# Fitting a helical minibinder to an iron-sulfur cluster assembly protein

How does a small helical protein grip a surface that mixes greasy side chains, charged groups and bare backbone? That is the problem posed by our target, a bacterial iron-sulfur cluster assembly accessory protein. The site spans a helix, several strands and loops rich in glycine, serine and cysteine.

The target sequence: MLEITEKASEMVKDFLKDRDDIQAIRIMLSQGGCSGPALGMAVDEPHDNDQEFDDRGVKFVVEKSLYERAKPIKVDYVNSEMGSGFDITSNLPVQPSSCCSSCSC

The starting binder, 80 residues long: SMMEIVRFMRREIRAVAGEYARRGELTARDFERIRRILLRRVLRRAAGRVSPAEMRRLERIFNNMLNYLFLEVEKEAAQQ

The predicted pose of the binder on its target:
């Protein structure tokens, strides 16, 4: 299951209102640092290997194999003095195994 | 300090946003390359200056800011 908060959906919708050519927002796996893998957002088109979601009028795509590992996924918008942006939470492991054990990142 | 590193992080992200706005496109592959490069710079800048817990917090802040970058780049490109 993928959910987006009302605040996050408003931010994305404001962006999308000027772009008729955007078909979906892709949630994708990024190489992590000390905290392990992280999820990111990008504009993309749906592909055959994607799971599609529509929540609050925002269409998301996630690769099926990633979705099975990451579900449930939640997209939120955060605004703080330290920084503002989209906070994507999931069921992926968040412990830093790639930064501390064998990587020279 | 955490705030000094966050300001560095924000500056780097804005510079990349400006660069990709001129290109008019930020693909998922570009996002991954940018993330890897910028995260390495942030971790190098923070190395020896913050605790491991602070490093994890910085990484989360970085990821949040970077997720917003794709919207900013696409919005700037659309205005052209």
């Amino acid at each position: 299951m993928l959910e987006i908060t009302e605040k996050a959906s408003e931010m994305v919708k404001d962006f999308l209102k000027d772009r008729d050519d955007i078909q979906a927002i892709r949630i994708m796996l990024s190489q992590g640092g000390c905290s392990g893998p992280a999820l990111g957002m990008a504009v993309d088109e749906p592909h055959d290997n994607d799971q599609e979601f529509d929540d609050r009028g925002v269409k998301f795509v996630v690769e099926k194999s990633l979705y099975e590992r990451a579900k449930p996924i939640k997209v939120d918008y955060v605004n703080s003095e330290m920084g503002s942006g989209f906070d994507i939470t999931s069921n992926l492991p968040v412990q830093p195994s790639s930064c501390c054990s064998s990587c020279s990142c | 300090s955490m705030m000094e590193i966050v300001r560095f992080m924000r500056r780097e992200i804005r510079a990349v946003a400006g660069e990709y706005a001129r290109r008019g496109e930020l693909t998922a592959r570009d996002f991954e390359r940018i993330r890897r490069i910028l995260l390495r710079r942030v971790l190098r800048r923070a190395a020896g200056r913050v605790s491991p817990a602070e490093m994890r917090r910085l990484e989360r802040i970085f990821n949040n800011m970077l997720n917003y970058l794709f919207l900013e780049v696409e919005k700037e490109a659309a205005q052209q």

Every structure and binding outcome here is a computational prediction, with no assay behind it. In each step, edits chosen by a script are applied to the best design so far, called the reference, and judged against it.

## 1. K75→R

Problem: Which way does binding move with K75→R?

Solution: Neither way, as predicted. On the binder's third helix, lysine and arginine both rest against target F15, so one long, positive side chain seems to stand in for the other. The reference stays.

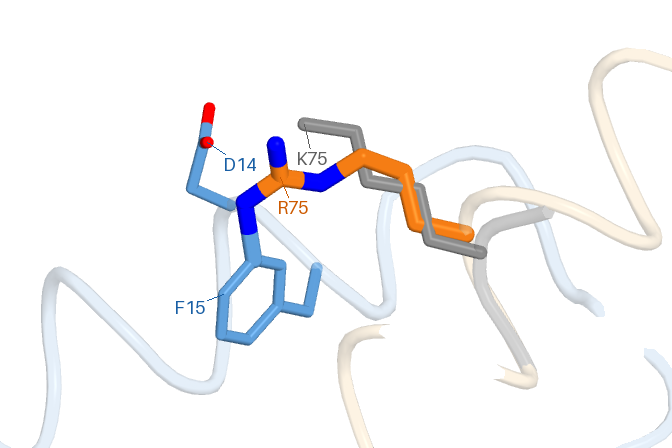
K75→R beside target D14 and F15, with the old side chain gray, the new one orange and target residues blue. Throughout, dashed lines are the polar contacts of just the one model drawn; the text goes by what most predictions agree on, which may be fewer bonds.

## 2. L71→R

Problem: Would binding suffer with L71→R?

Solution: Yes, predicted binding suffers badly. Binder L71, on helix 3, nestles against target F15 and F86, whereas the variant cannot be placed reliably on the target. A charge among those aromatic rings is probably costly. Leucine stays.

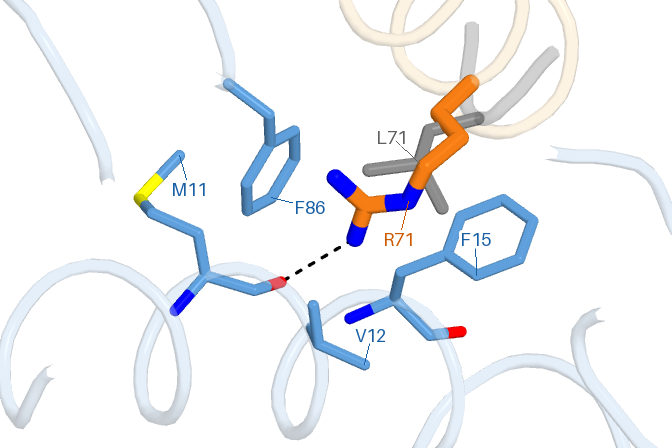
L71→R with target M11, V12, F15 and F86.

## 3. R35→I

Problem: Does R35→I do anything to binding?

Solution: Yes, it weakens predicted binding and is dropped. From helix 2, binder R35 lies against target S30 and hydrogen-bonds to the backbone of target Q31. Isoleucine makes no lasting contact, plausibly because it is shorter and its side chain cannot hydrogen-bond.

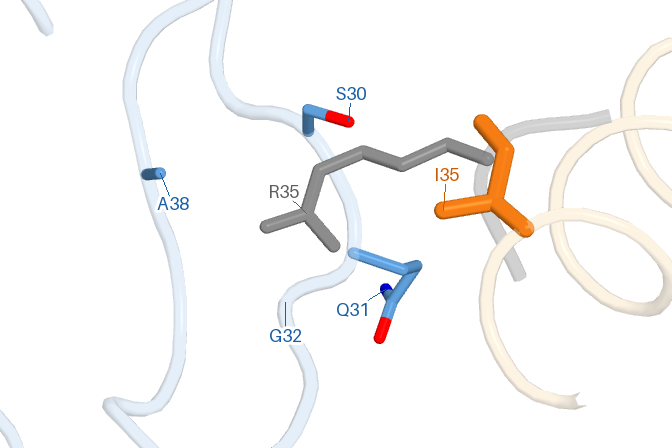
R35→I near target S30, Q31 and G32.

## 4. R10→V/R35→K/L39→I

Problem: In which direction does R10→V/R35→K/L39→I take binding?

Solution: Downward, in the prediction, so the reference stays. Binder K35 hydrogen-bonds to target S30 but lacks arginine's bond to the target Q31 backbone. Binder V10 loses a faint touch around target M82, while I39 settles against target G32. The lost backbone bond may matter, but no edit is isolated.

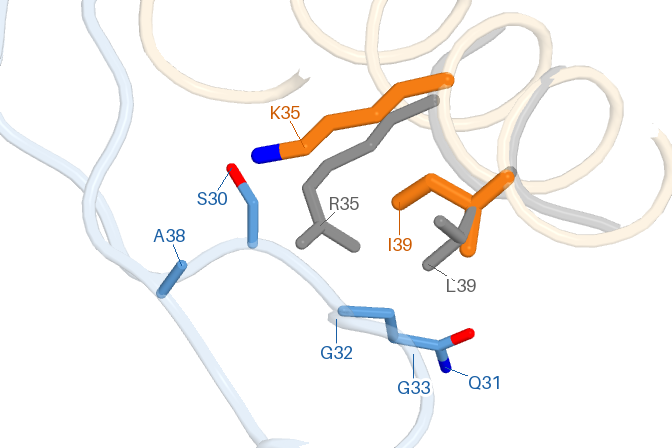
R35→K and L39→I along target S30 to G33.

## 5. R56→I

Problem: If R56→I were made, would binding suffer?

Solution: No, it is expected to hold steady. On helix 3, arginine only grazes target S35, while isoleucine leans on target P96. The new nonpolar contact brings no clear benefit, and the edit is not kept.

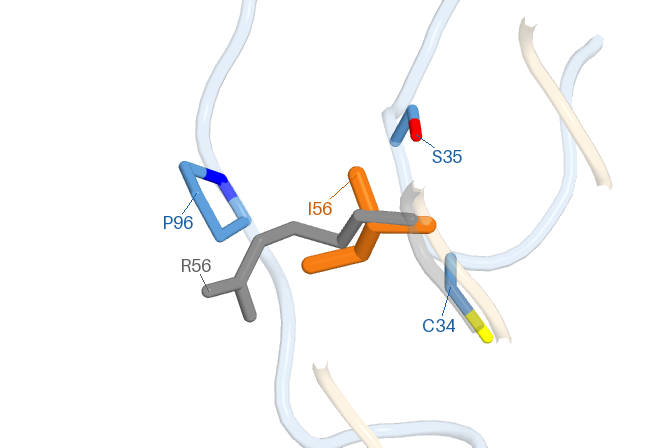
R56→I with target C34, S35 and P96.

## 6. N64→T

Problem: Does N64→T affect binding at all?

Solution: Not really, it is computed to be neutral. Threonine gives up packing against target F86 and D87 but still touches G85. The main-chain hydrogen bond from helix 3 to target F86 survives, which may explain the tolerance. The reference is unchanged.

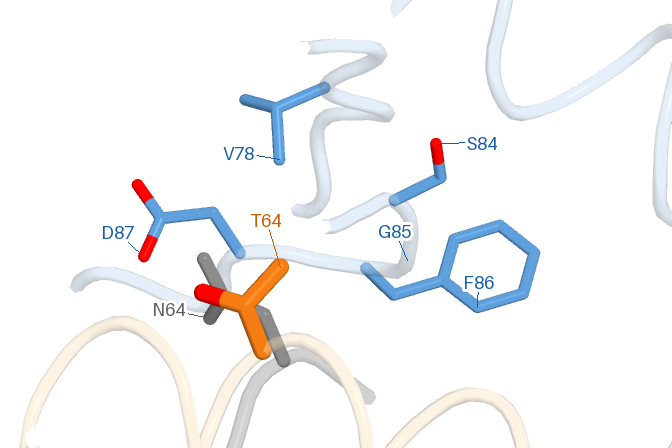
N64→T facing target G85, F86 and D87.

## 7. N67→H

Problem: Which way does N67→H shift binding?

Solution: Sharply downward, as modelled. Binder N67, on helix 3, sits against target G40 and hydrogen-bonds to the backbone of target M41 and F86. With histidine, no dependable binding arrangement emerges, perhaps because a rigid ring fits poorly so near the target's backbone. Asparagine stays.

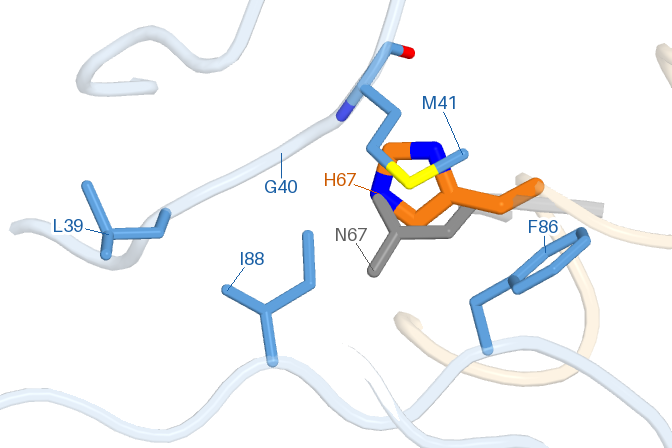
N67→H among target G40, M41, F86 and I88.

## 8. E59→R/L71→E/E74→R

Problem: Would E59→R/L71→E/E74→R hurt binding?

Solution: Yes, predicted binding suffers severely, and the edits are discarded. In the reference, binder E59 hydrogen-bonds to the target's G33 to S35 loop, L71 meets target F15 and F86, and E74 forms a salt bridge with target R19. The variant reverses both charges, puts an acid at a greasy contact and has no trustworthy placement. Charge at binder position 71 is a suspect after step 2, but the blame cannot be divided.

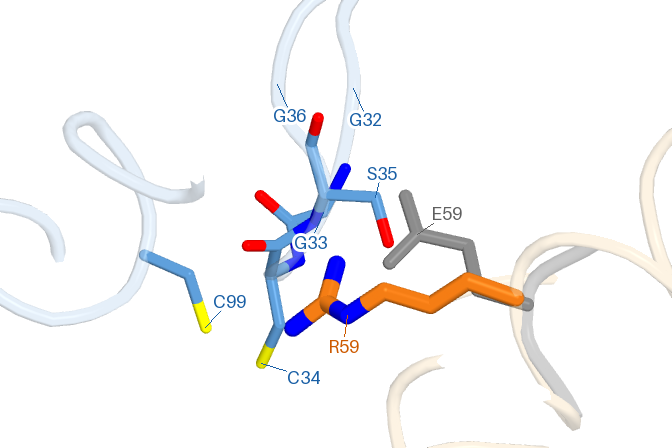
E59→R near target G33, C34 and S35, with the variant laid onto the earlier design's pose.

## 9. F31→L

Problem: Does F31→L make any difference to binding?

Solution: Not really, by prediction. On helix 2, phenylalanine covers target M28 and G40, while leucine reaches only M28. A smaller hydrophobic group appears sufficient, but the reference keeps its ring.

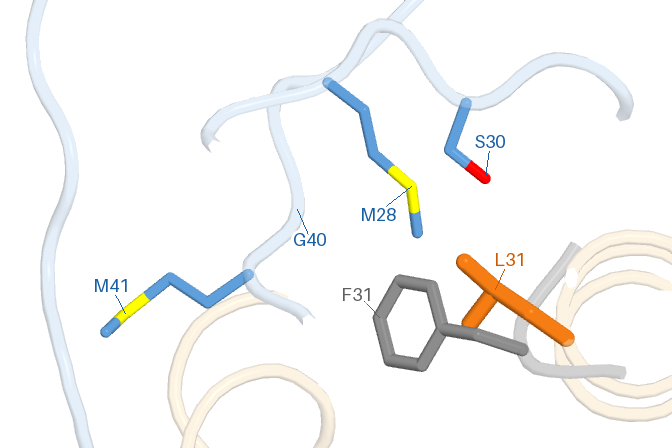
F31→L beside target M28 and G40.

## 10. R40→H

Problem: Would binding suffer with R40→H?

Solution: No, modelled binding holds steady. Binder R40, on helix 2, touches C105 at the very end of the target, and histidine finds no stable partner. That contact seems dispensable. The edit is not adopted.

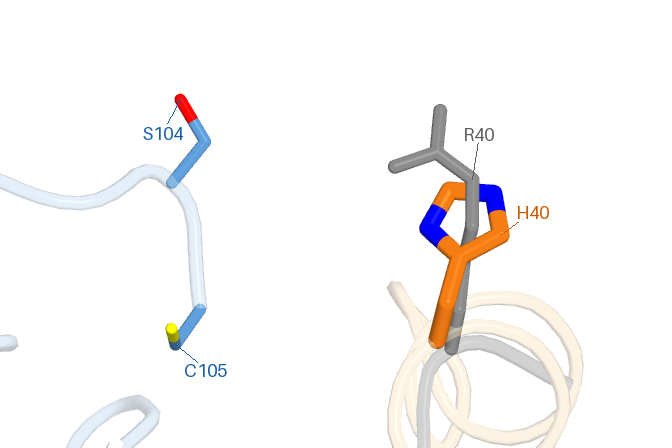
R40→H near target S104 and C105.

## 11. L71→V

Problem: For L71→V, what is the direction of any change in binding?

Solution: No change is predicted, and the reference stays. Valine holds on to target F15 but loses F86. Set beside step 2, this suggests that the position tolerates a smaller nonpolar side chain far more readily than a long, charged one.

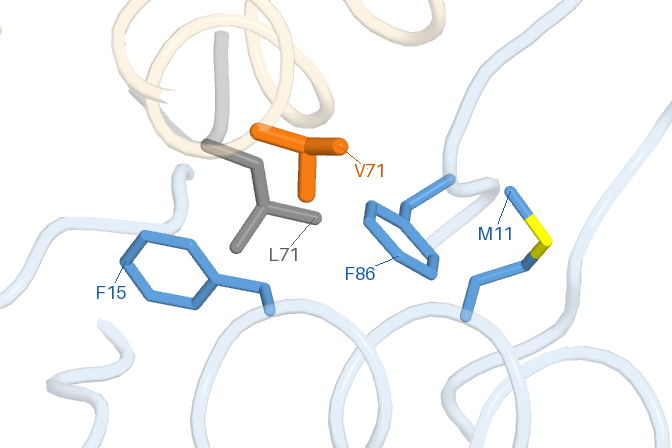
L71→V with target M11, F15 and F86.

## 12. R35→H/E74→Q/K75→R

Problem: Does R35→H/E74→Q/K75→R do anything to binding?

Solution: Yes, it strengthens predicted binding, and the variant becomes the reference. Binder H35 preserves arginine's contacts and adds a hydrogen bond to target S30. Binder Q74 gives up the salt bridge to target R19, keeps the backbone hydrogen bond to it and gains one to the backbone of target V43. Its amide can donate a hydrogen bond, which a carboxylate cannot.

Binder R75 still lies on target F15 and now pairs with the negative charge of target D14. That edit was neutral alone in step 1, so the gain presumably involves the others or the combination.

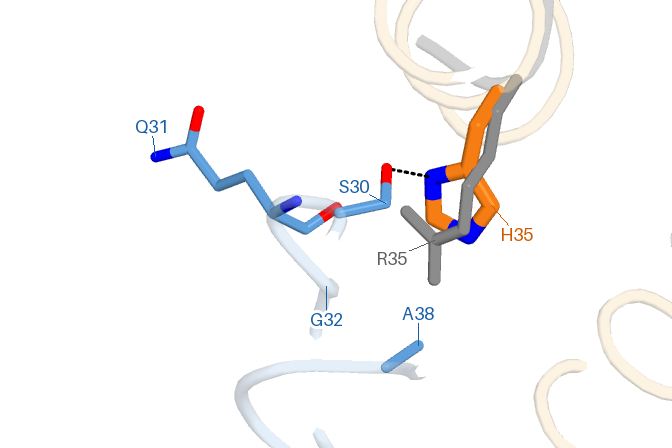
R35→H beside target S30, Q31 and G32.

## 13. L43→M

Problem: Which way does binding go with L43→M?

Solution: It is predicted to stay level. Neither hydrophobic side chain holds a consistent target contact from this helix 2 position in this comparison, so there is probably little to change. Leucine stays.

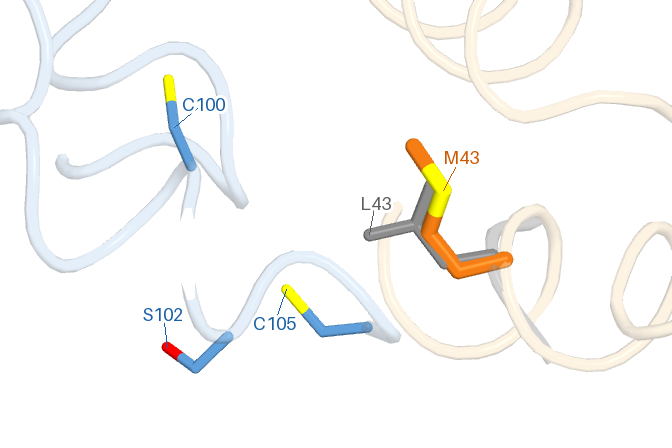
L43→M with target C100, S102 and C105.

## 14. A17→L

Problem: If A17→L were made, would binding suffer?

Solution: No, predicted binding actually improves, and the edit joins the reference. Neither alanine nor leucine engages the target from this spot on helix 1. Elsewhere, binder L71 gains packing against target I25, while binder N67 loses packing against target F86. Leucine might adjust how the helices sit together, but the contacts do not explain the gain.

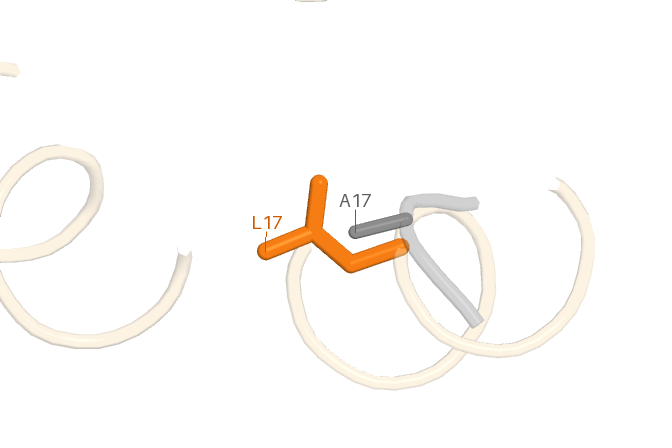
A17→L, with no target residue close enough to draw.

## 15. R40→Q/E59→Q/Q74→N

Problem: Does R40→Q/E59→Q/Q74→N affect binding?

Solution: Yes, it weakens computed binding and is set aside. Binder position 40 has no stable target contact before or after. Binder Q59 loses glutamate's hydrogen bonds to the target loop and merely brushes S35. Binder N74, a carbon shorter than glutamine, hydrogen-bonds to target R19 but no longer reaches A42 or V43. Either loss could contribute.

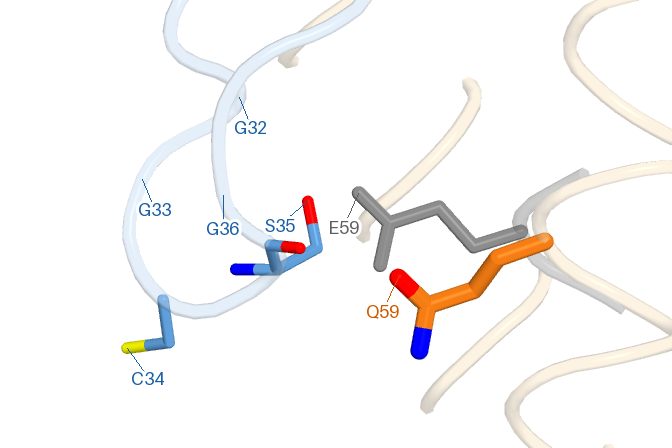
E59→Q beside target G33, C34 and S35.

## 16. F31→Y

Problem: In which direction does F31→Y move binding?

Solution: Neither, in the prediction. Tyrosine covers target M28 and G40 just as phenylalanine does, and its hydroxyl gains no hydrogen bond to the target. Nonpolar surface seems to be what this position supplies. The reference stands.

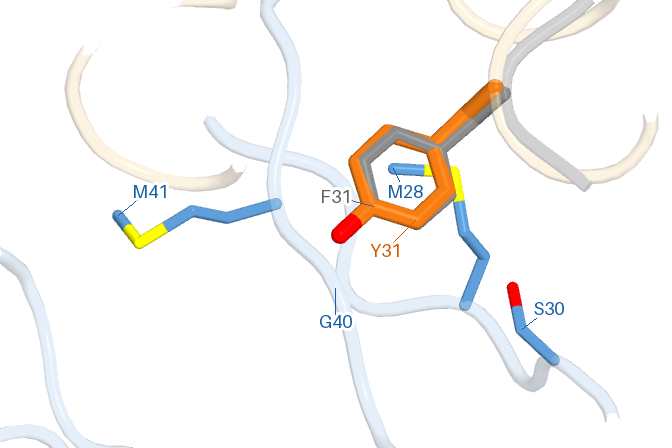
F31→Y with target M28, S30 and G40.

## 17. E59→Q/F70→R/A78→E

Problem: Would binding suffer with E59→Q/F70→R/A78→E?

Solution: Yes, it is predicted to suffer, so these helix 3 edits are dropped. Binder Q59 again loses the loop hydrogen bonds. Binder F70 rests on target A42, whereas R70 contacts target M28 and hydrogen-bonds to S30. Binder E78 gains a salt bridge with target R19, which alanine only skimmed. The new polar contacts apparently fail to repay the losses, which include binder L71's contact with target I25.

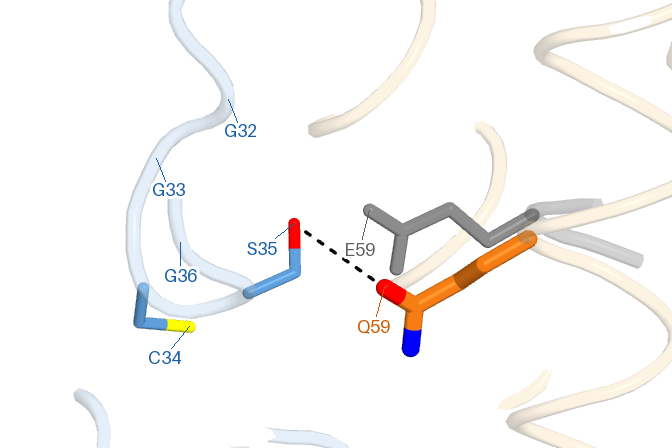
E59→Q along target G32 to G36.

## 18. E59→Q

Problem: Does E59→Q alone do anything to binding?

Solution: Not really, it is modelled as neutral, and glutamate stays. Glutamine loses the bonds to the target loop's backbone but here keeps a hydrogen bond to target S35. The declines in steps 15 and 17 therefore probably depend on the accompanying edits, alone or together with this one.

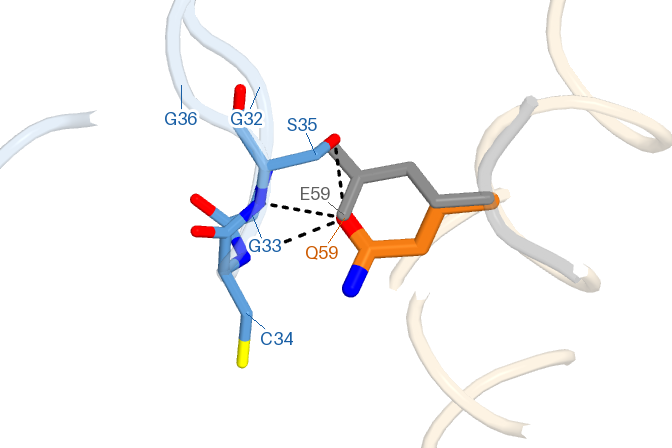
E59→Q near target G33, C34 and S35.

## 19. L39→N/N67→K/A78→N

Problem: Which way does L39→N/N67→K/A78→N move binding?

Solution: No shift is predicted, and the reference stays. Binder N39 retains leucine's contact with target G32, and N78 settles against target R19. Binder K67 loses the hydrogen bond to target M41's backbone, keeps the one to F86 and adds packing against F86 and I88. A flexible lysine may fit where histidine did not, although the other edits could mask a cost.

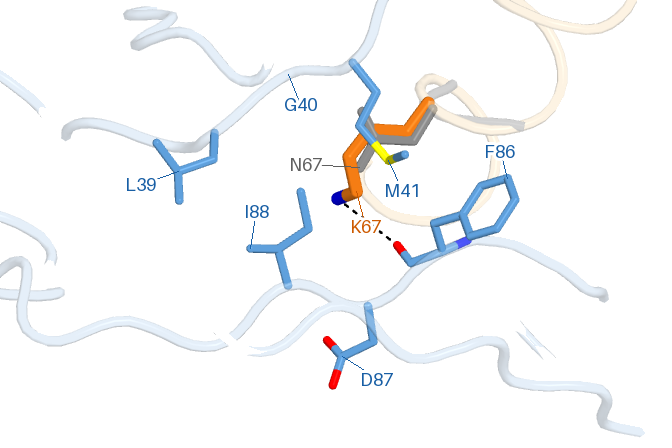
N67→K among target G40, M41, F86 and I88.

## What this target wants

The best design is the reference from step 14, carrying A17→L/R35→H/E74→Q/K75→R. Its predicted binding is far better than the starting design's, and its interface is modelled with confidence.

Its sequence: SMMEIVRFMRREIRAVLGEYARRGELTARDFERIHRILLRRVLRRAAGRVSPAEMRRLERIFNNMLNYLFLEVQREAAQQ

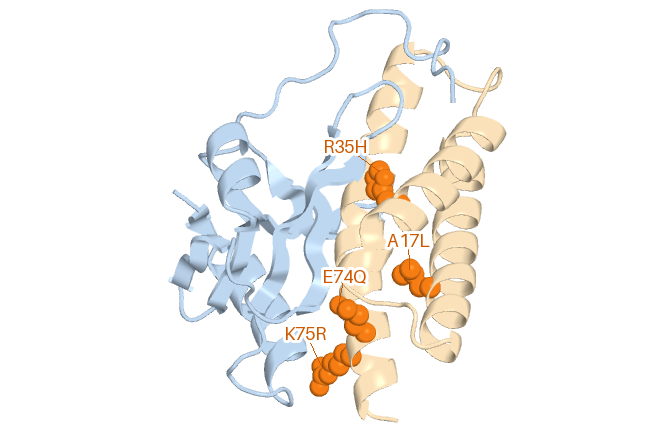
The whole final complex, with the target pale blue, the binder pale orange and side chains that differ from the start as orange spheres.

Binder helix 3 carries most of the interface. The predictions favor a nonpolar side chain, leucine or valine, at position 71 against target F15, with the binder's aromatic Y68 and F70 retained nearby. At position 67 they favor a slim hydrogen-bond donor that reaches the backbone of target F86.

They also favor binder H35, Q74 and R75 as a set, polar residues facing target S30, V43 and D14 respectively, along with leucine at position 17, away from the interface. Binder position 31 accepts several hydrophobic side chains over target M28, and positions 40, 43, 56 and 64 tolerate the single edits tried.

In the binder, the predictions argue against charge at 71, histidine at 67 and isoleucine at 35. Less certainly, since neither was tried alone, they also disfavor asparagine at 74 and arginine at 70.